A lone phenylalanine, in helical surface otherwise rich in glutamates and alanines, is the most distinctive residue of this site. The target is a bacterial SEFIR domain-containing protein, perhaps just one domain of it, and the binder is a 76-residue miniprotein. Nothing here has been made or tested, so every structure and every effect on binding is a prediction.

Target sequence: MNDKNNSNENPKLFISYSWSSPDHEEWVLNLAEELVAAGVNVILDKWDLKEGNDAYAFMEKMVTDPDINKVILICDKEYAEKADDRSGGVGTETQIISQEIYEEVDQNKFVGIVKERDEDGKAYLPTYYKSRIYIDLSDEEEYAKNFERLVRWIYDKPLHIKPPIGEKPYL

Starting binder: MEKNFSEEEKKQYEKYKKIIELAVEEGILTNAEAKRLEYFLRIMPIGSIKDLLLRKLEKKAGKNKDFEKFKDLLKQ

In silico complex, binder last:
């Protein structure tokens, strides 16, 4: 897919998050609005899930649809606990995300967003994500800098590009 | 980003920075929110940041007289 030559195409991004509290939902909505301002076509349940629609089918479609370029996982305490609670029932979205992450060693569709840390400063992350690199939005002082890292990940525009490997020296 | 700004764009960024500062003085934005928005001024296109500022101020100001003041300031 050559997205650099499509001037009218904006990357489609789904935000996976838990309805943990009204304050958390507002935090997610604010992040979504910031991403829209950065040119990202954000798909959010509050905007795109309509009455009468099947919520489980919507969530399954978002995480499996090849037309959805990127998915971010908003990792607060409740999100991580629900993802790890295998005895508390089945969250279709969580099961699909964990299966796709475990099945893909070199995946570029999902990234964890650390929203919250425990009292020891450790990130709340689902078990299926703990070995993977995340983007930290839990610190207000670093938020805007790490937001730029998120946008660069969404557009596949890394800040640091490996230079060409030089020639072997004379030994 | 500042290296590529026209004189008009630099003037608009300074205007938006002053509007953010005024919103803090009036208690509509916290210092943390203002710092975040000022960083966004440096990295986002001017049209995108204007729309973002309008939305955030509408939510914080309560949508009435205070918001109309900022809406008018942003249009200048």
């Amino acid at each position: 897919m050559n997205d650099k030559n499509n001037s009218n195409e904006n990357p489609k991004l789904f935000i996976s998050y838990s309805w943990s509290s009204p304050d958390h939902e507002e935090w997610v909505l604010n992040l979504a609005e910031e991403l829209v301002a950065a040119g990202v076509n954000v798909i959010l349940d509050k905007w795109d899930l309509k009455e009468g629609n099947d919520a489980y089918a919507f969530m399954e479609k978002m995480v499996t649809d090849p037309d959805i370029n990127k998915v971010i996982l908003i990792c607060d305490k409740e999100y991580a606990e629900k993802a790890d609670d295998r005895s508390g029932g089945v969250g279709t979205e969580t099961q699909i995300i964990s299966q796709e992450i475990y099945e893909e060693v070199d995946q570029n569709k999902f990234v964890g967003i650390v929203k919250e840390r425990d009292e020891d400063g450790k990130a709340y992350l689902p078990t299926y994500y703990k070995s993977r690199i995340y983007i930290d939005l839990s610190d207000e002082e670093e938020y805007a800098k790490n937001f730029e890292r998120l946008v660069r990940w969404i557009y596949d525009k890394p800040l640091h590009i490996k230079p060409p490997i030089g020639e072997k020296p004379y030994l | 980003m500042e290296k590529n700004f026209s004189e008009e764009e630099k003037k608009q960024y300074e205007k938006y920075k002053k509007i953010i500062e005024l919103a803090v003085e009036e208690g509509i934005l916290t210092n943390a929110e203002a710092k975040r928005l000022e960083y966004f001024l440096r990295i986002m296109p001017i049209g995108s940041i204007k729309d973002l500022l309008l939305r955030k101020l509408e939510k914080k100001a309560g949508k009435n007289k205070d918001f109309e003041k900022f809406k008018d300031l942003l249009k200048q």

That phenylalanine is the target's Phe147, on a stretch running from Glu140 to Val151. A second stretch, from Glu26 to Ala38, completes the site. The binder meets them with helix 2, helix 3 and the loop between. Each mutant is built on the working design, meaning the best so far, and compared with it.

The first mutant changes the binder's isoleucine 43 to glutamate and serine 48 to glutamine. Ile43, in the loop, only grazes the target's Glu148, while Ser48, in helix 3, rests on Ala37 and hydrogen-bonds to its backbone. Carrying both, the binder is predicted to attach less firmly, so we set it aside. No reliable bound arrangement emerges. Glutamate may be repelled by Glu148, or glutamine may be too long for the space beside Ala37.

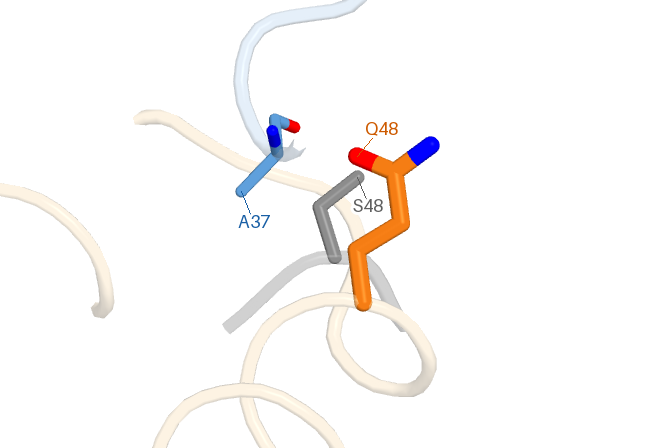
Serine 48 to glutamine beside the target's Ala37, with the old side chain in gray, the new one in orange and the target in blue. Here and below, any dashes link polar atoms that lie close in one sampled model; the text follows the consensus of the predictions, so the two can differ.

Next, in helix 2, we change tyrosine 39 to leucine and phenylalanine 40 to glutamate. Tyr39 lies against the target's Ala144 and Lys145 and hydrogen-bonds to Glu148; Phe40 touches Glu34, Ala144 and Phe147. The modelled interface is about as good as that of the working design, which stays. Leu39 keeps only Ala144, and Glu40 touches Tyr143 and Ala144 but brings a like charge near Glu34. The binder's Lys35 also loses its salt bridge to Glu141. Compensation may come from the loop, where Ile43 now reaches Phe147 and Val151, and Met44 reaches Glu34.

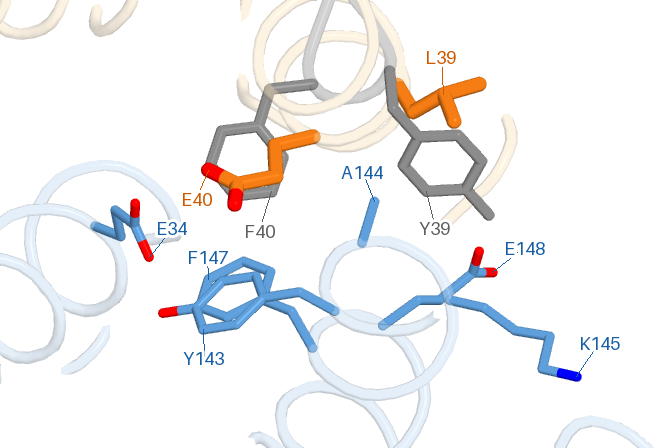
Tyrosine 39 to leucine and phenylalanine 40 to glutamate, with the target's Glu34, Tyr143, Ala144, Lys145, Phe147 and Glu148.

Now take tyrosine 39 to phenylalanine with methionine 44 to histidine. Tyr39 offers its hydroxyl to Glu148, and Met44 lies on the target's Ala37 and Phe147. In predicted binding, the advantage goes to the working design. The mutant has no dependable placement, so we have only chemistry to go on: phenylalanine cannot make the hydrogen bond, and histidine is a stiffer, more polar partner for a greasy patch.

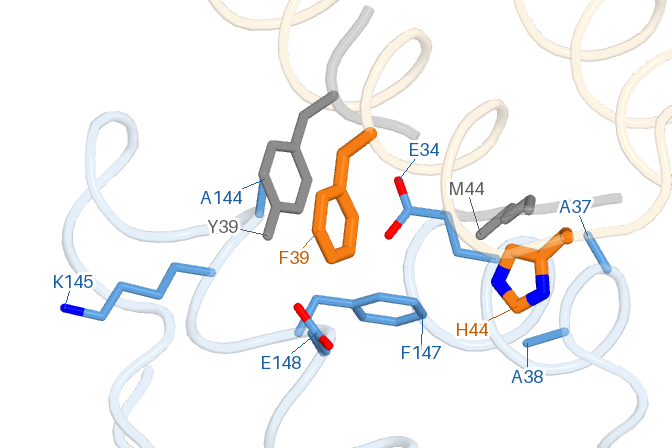
Tyrosine 39 to phenylalanine and methionine 44 to histidine, near target residues including Ala37, Phe147 and Glu148.

Another mutant pairs tyrosine 39 to phenylalanine with arginine 36 to tyrosine. Besides Tyr39's bond to Glu148, this involves Arg36 of helix 2, which forms a salt bridge with the target's Glu34 and leans on Tyr143. This binder is expected to hold far less firmly and is dropped. Again its position on the target is uncertain. Removing a positive charge from so acidic a site is a plausible cause, though the hydroxyl at 39 goes too.

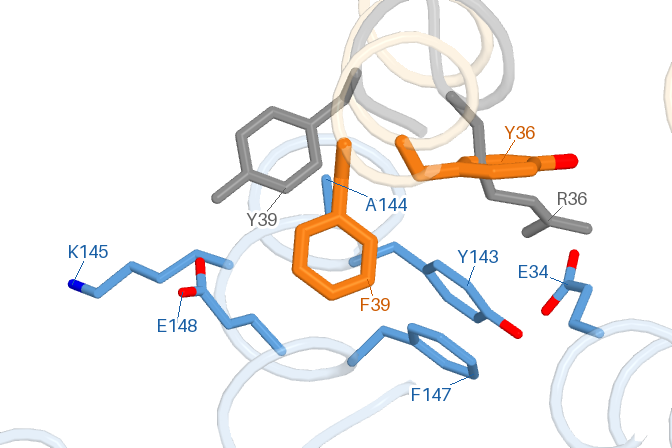
Arginine 36 to tyrosine and tyrosine 39 to phenylalanine, near target residues including Glu34, Tyr143 and Glu148.

We then combine arginine 36 to tyrosine with phenylalanine 40 to leucine. Both original residues touch the target's Glu34, and Phe40 also covers Ala144 and Phe147. The predicted interface is far worse than the working design's, with no trustworthy bound structure, and we discard it. Two large losses now share the replacement of Arg36. That suggests its salt bridge matters, although the substitution is never tested alone.

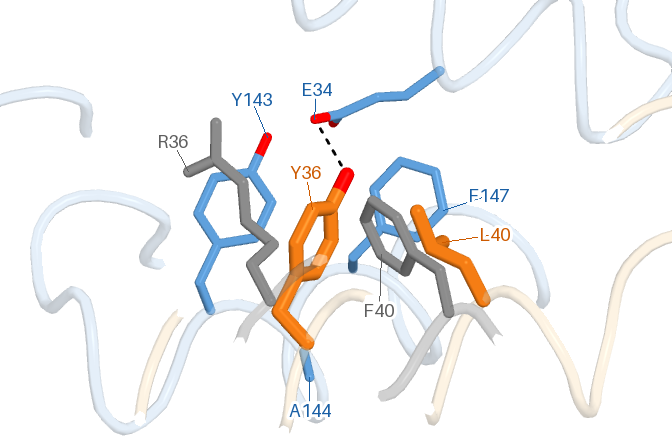
Arginine 36 to tyrosine and phenylalanine 40 to leucine, with the target's Glu34, Tyr143, Ala144 and Phe147.

Threonine 30 to serine alters a binder loop residue that has no steady contact with the target. Against the working design, computed binding is roughly a tie, and Thr30 stays. Serine makes no steady contact either, so the missing methyl group probably has little bearing on the interface.

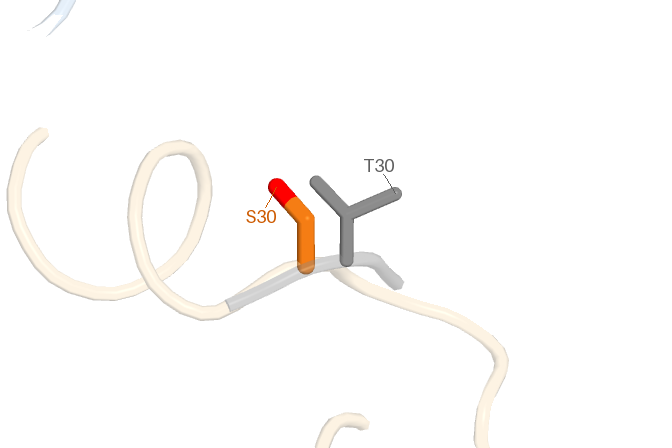
Threonine 30 to serine, with no target residue near enough to be drawn.

Alanine 32 to phenylalanine puts a ring in helix 2, where the alanine just brushes the target's Glu140. With it, the binder is predicted to attach about as firmly, so Ala32 remains. The ring settles on Glu140 and Glu141, and the binder's Tyr39 gains packing on Glu148. However, Lys35 loses its salt bridge to Glu141, Tyr39 leaves Lys145 and Phe40 leaves Ala144. The gains and losses seem to cancel.

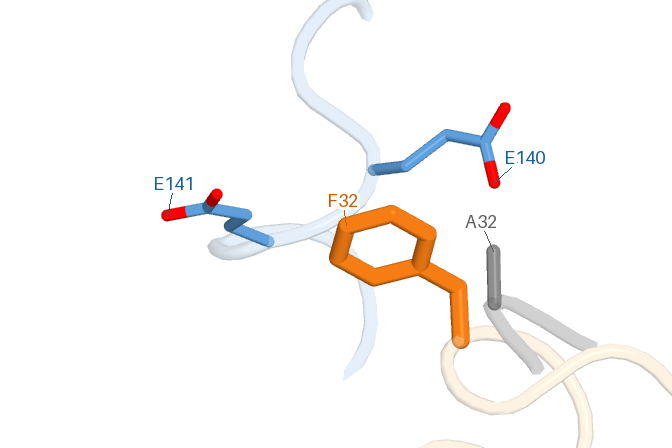
Alanine 32 to phenylalanine beside the target's Glu140 and Glu141.

Consider phenylalanine 40 to leucine together with methionine 44 to leucine. Both original side chains touch the target's Phe147, with Met44 also on Ala37. The modelled interface is worse than that of the working design, and the pair is not kept. No convincing complex is found. Two shorter side chains may leave Phe147 poorly covered, but we cannot blame either individually.

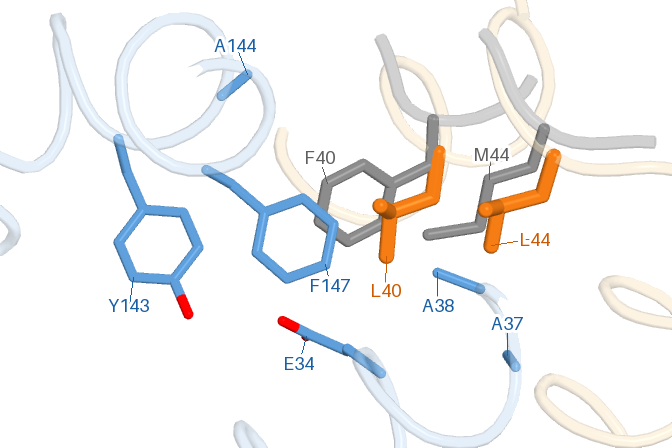
Phenylalanine 40 to leucine and methionine 44 to leucine, near target residues including Ala37, Ala144 and Phe147.

Isoleucine 43 to phenylalanine returns us to the loop residue that scarcely reaches the target's Glu148. In predicted binding the advantage goes to the mutant, which becomes the working design. Phe43 packs against Phe147, Glu148 and Val151. The larger ring probably buries nonpolar surface that isoleucine left open, and because this substitution comes alone, it earns the credit.

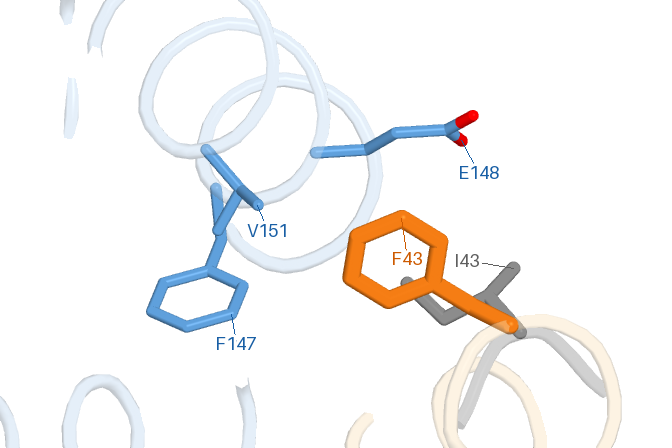
Isoleucine 43 to phenylalanine, with the target's Phe147, Glu148 and Val151.

From there we try phenylalanine 43 to tyrosine and leucine 52 to phenylalanine. Phe43 has the contacts just described, and Leu52, in helix 3, sits on the target's Glu34 and Ala37. So changed, the binder is expected to attach far less firmly, and both substitutions are dropped. The prediction settles on no clear arrangement. A hydroxyl may be unwelcome near Val151, or a ring at 52 may hold the helix away from the target.

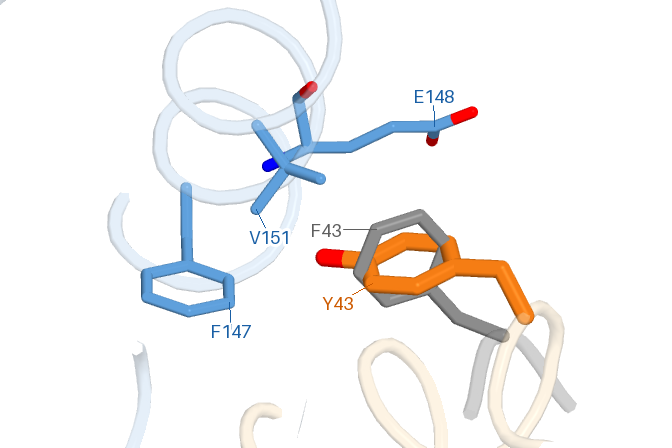
Phenylalanine 43 to tyrosine, with the target's Phe147, Glu148 and Val151.

Arginine 55 to lysine changes a helix 3 residue that forms a salt bridge with the target's Glu33. The computed interface is about equal to the working design's, so Arg55 stays. Lysine lies against Glu33 without the bridge. Perhaps a positive charge nearby is enough, or this bridge contributes little.

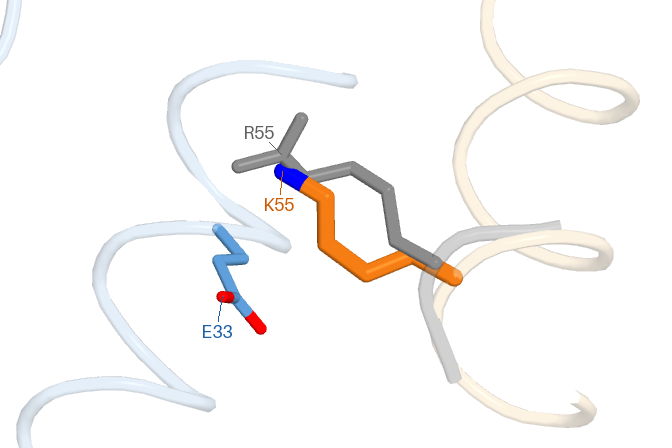
Arginine 55 to lysine beside the target's Glu33.

The next mutant carries phenylalanine 40 to tyrosine and lysine 56 to arginine. Phe40 touches the target's Glu34, Ala144 and Phe147, while Lys56, in helix 3, packs against Glu34 and forms a salt bridge with it. Predicted binding favors the mutant over the working design, and both substitutions go forward. Tyr40 keeps the ring's contacts and adds a hydrogen bond to Glu34. Arg56 bridges both Glu33 and Glu34, rests on Asn30 and Glu34, and hydrogen-bonds to the Asn30 backbone. Each adds polar bonds while preserving the old contacts, so either or both could explain the gain.

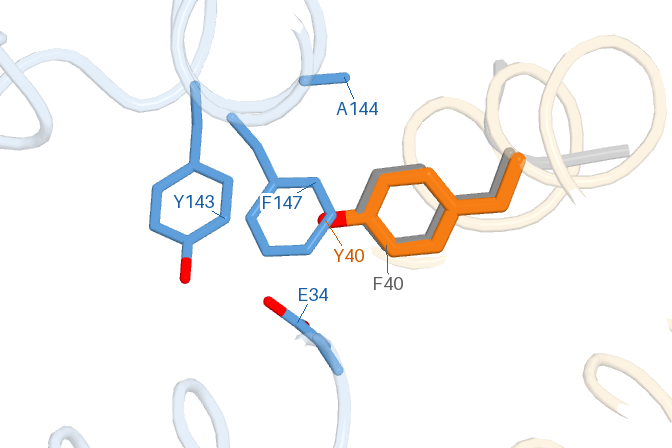
Phenylalanine 40 to tyrosine, with the target's Glu34, Tyr143, Ala144 and Phe147.

Also in helix 3, we change serine 48 to lysine and lysine 59 to isoleucine. Ser48 bonds to the backbone of the target's Ala37; Lys59 by now forms salt bridges with Glu26 and Glu33 and a hydrogen bond with Asn30. The resulting binder is predicted to hold far less firmly and is set aside. Lys48 touches Ala37 without the bond, and Ile59 hardly reaches either glutamate. The binder's Arg55 gains packing on Glu33, but Met44 slips off Phe147. Losing the polar network at 59 is a likely cause, though a long residue at 48 may contribute.

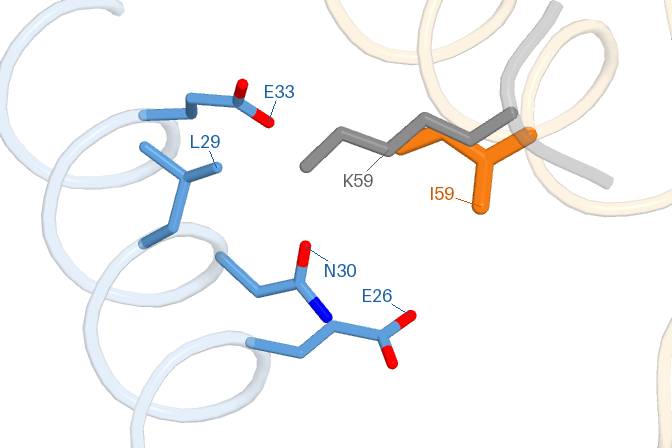
Lysine 59 to isoleucine, with the target's Glu26, Leu29, Asn30 and Glu33.

Now we pair methionine 44 to leucine with serine 48 to glycine. Met44 covers the target's Ala37 and Phe147, and Ser48 has its backbone bond at Ala37. The modelled interface is better than the working design's, so this mutant takes its place. Leu44 packs on Ala37 and Ala38, Gly48 barely meets Ala37, and the binder's Arg55 gains packing on Glu33. Losing a hydrogen bond makes the gain hard to explain from contacts alone. Glycine may permit a closer fit, while Tyr40 and Phe43 cover Phe147. Recall that Leu44 appeared earlier in a weaker mutant, with different neighbours.

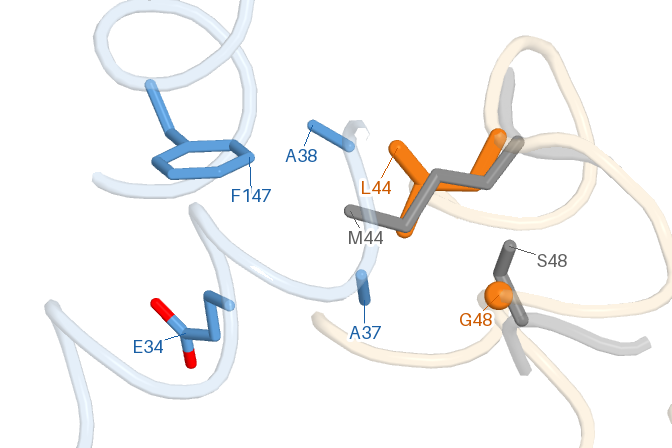
Methionine 44 to leucine and serine 48 to glycine, with the target's Glu34, Ala37, Ala38 and Phe147.

Tyrosine 39 to threonine replaces a ring that spans the target's Ala144, Lys145 and Glu148 and hydrogen-bonds to the last of these. In computed binding, the working design has the advantage and keeps Tyr39. Threonine reaches only Ala144, so lost reach is the likely cost. Leucine gave up the same partners in the earlier tie, but there new loop contacts may have made up for it.

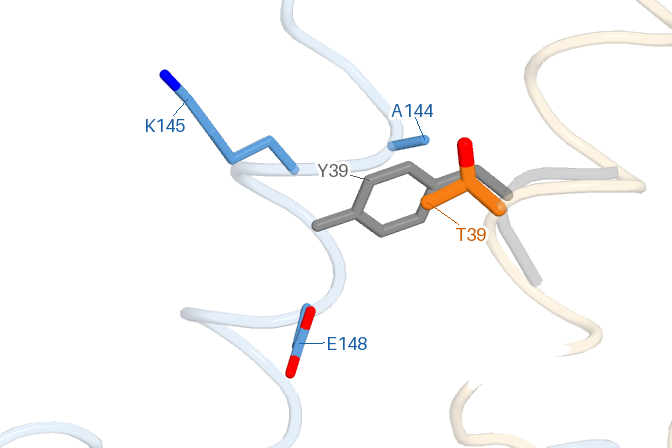
Tyrosine 39 to threonine, with the target's Ala144, Lys145 and Glu148.

The best design overall therefore carries Tyr40, Phe43, Leu44, Gly48 and Arg56. It is predicted to bind far better than the starting binder, and its interface is modelled with confidence.

Final binder: MEKNFSEEEKKQYEKYKKIIELAVEEGILTNAEAKRLEYYLRFLPIGGIKDLLLRRLEKKAGKNKDFEKFKDLLKQ

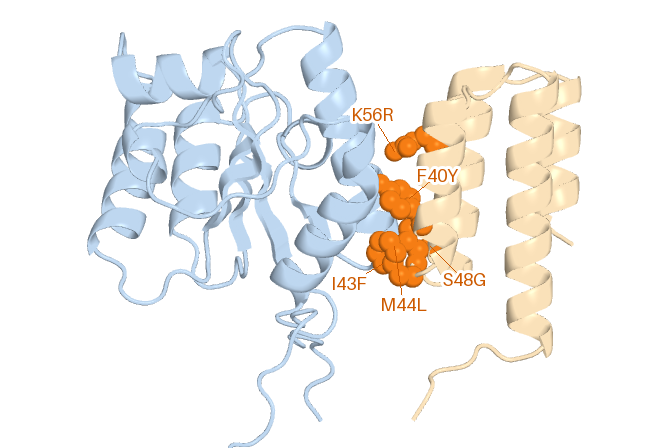
The whole final complex, with the target in pale blue, the binder in pale orange and side chains that differ from the start as orange spheres.

The predictions favor a binder that covers this target's nonpolar centre and meets the surrounding glutamates with positive charges and hydroxyls. The clearest single gain is phenylalanine at binder position 43, against the target's Phe147 and Val151. Tyrosines at 39 and 40 combine packing with hydrogen bonds to Glu148 and Glu34. Leucines at 44 and 52 suit the surface around Ala37, with a very small residue at 48. Long basic side chains at 35, 36, 55, 56 and 59 pair with the target's acids, and position 55 accepts either arginine or lysine.

The predictions argue against shortening Tyr39 to threonine. More tentatively, since these substitutions came in pairs, they discourage removing the charge at 36 or 59, placing an acid at 43, lengthening 48 or using leucine at 40. A ring at 32 and serine at 30 bring no predicted benefit.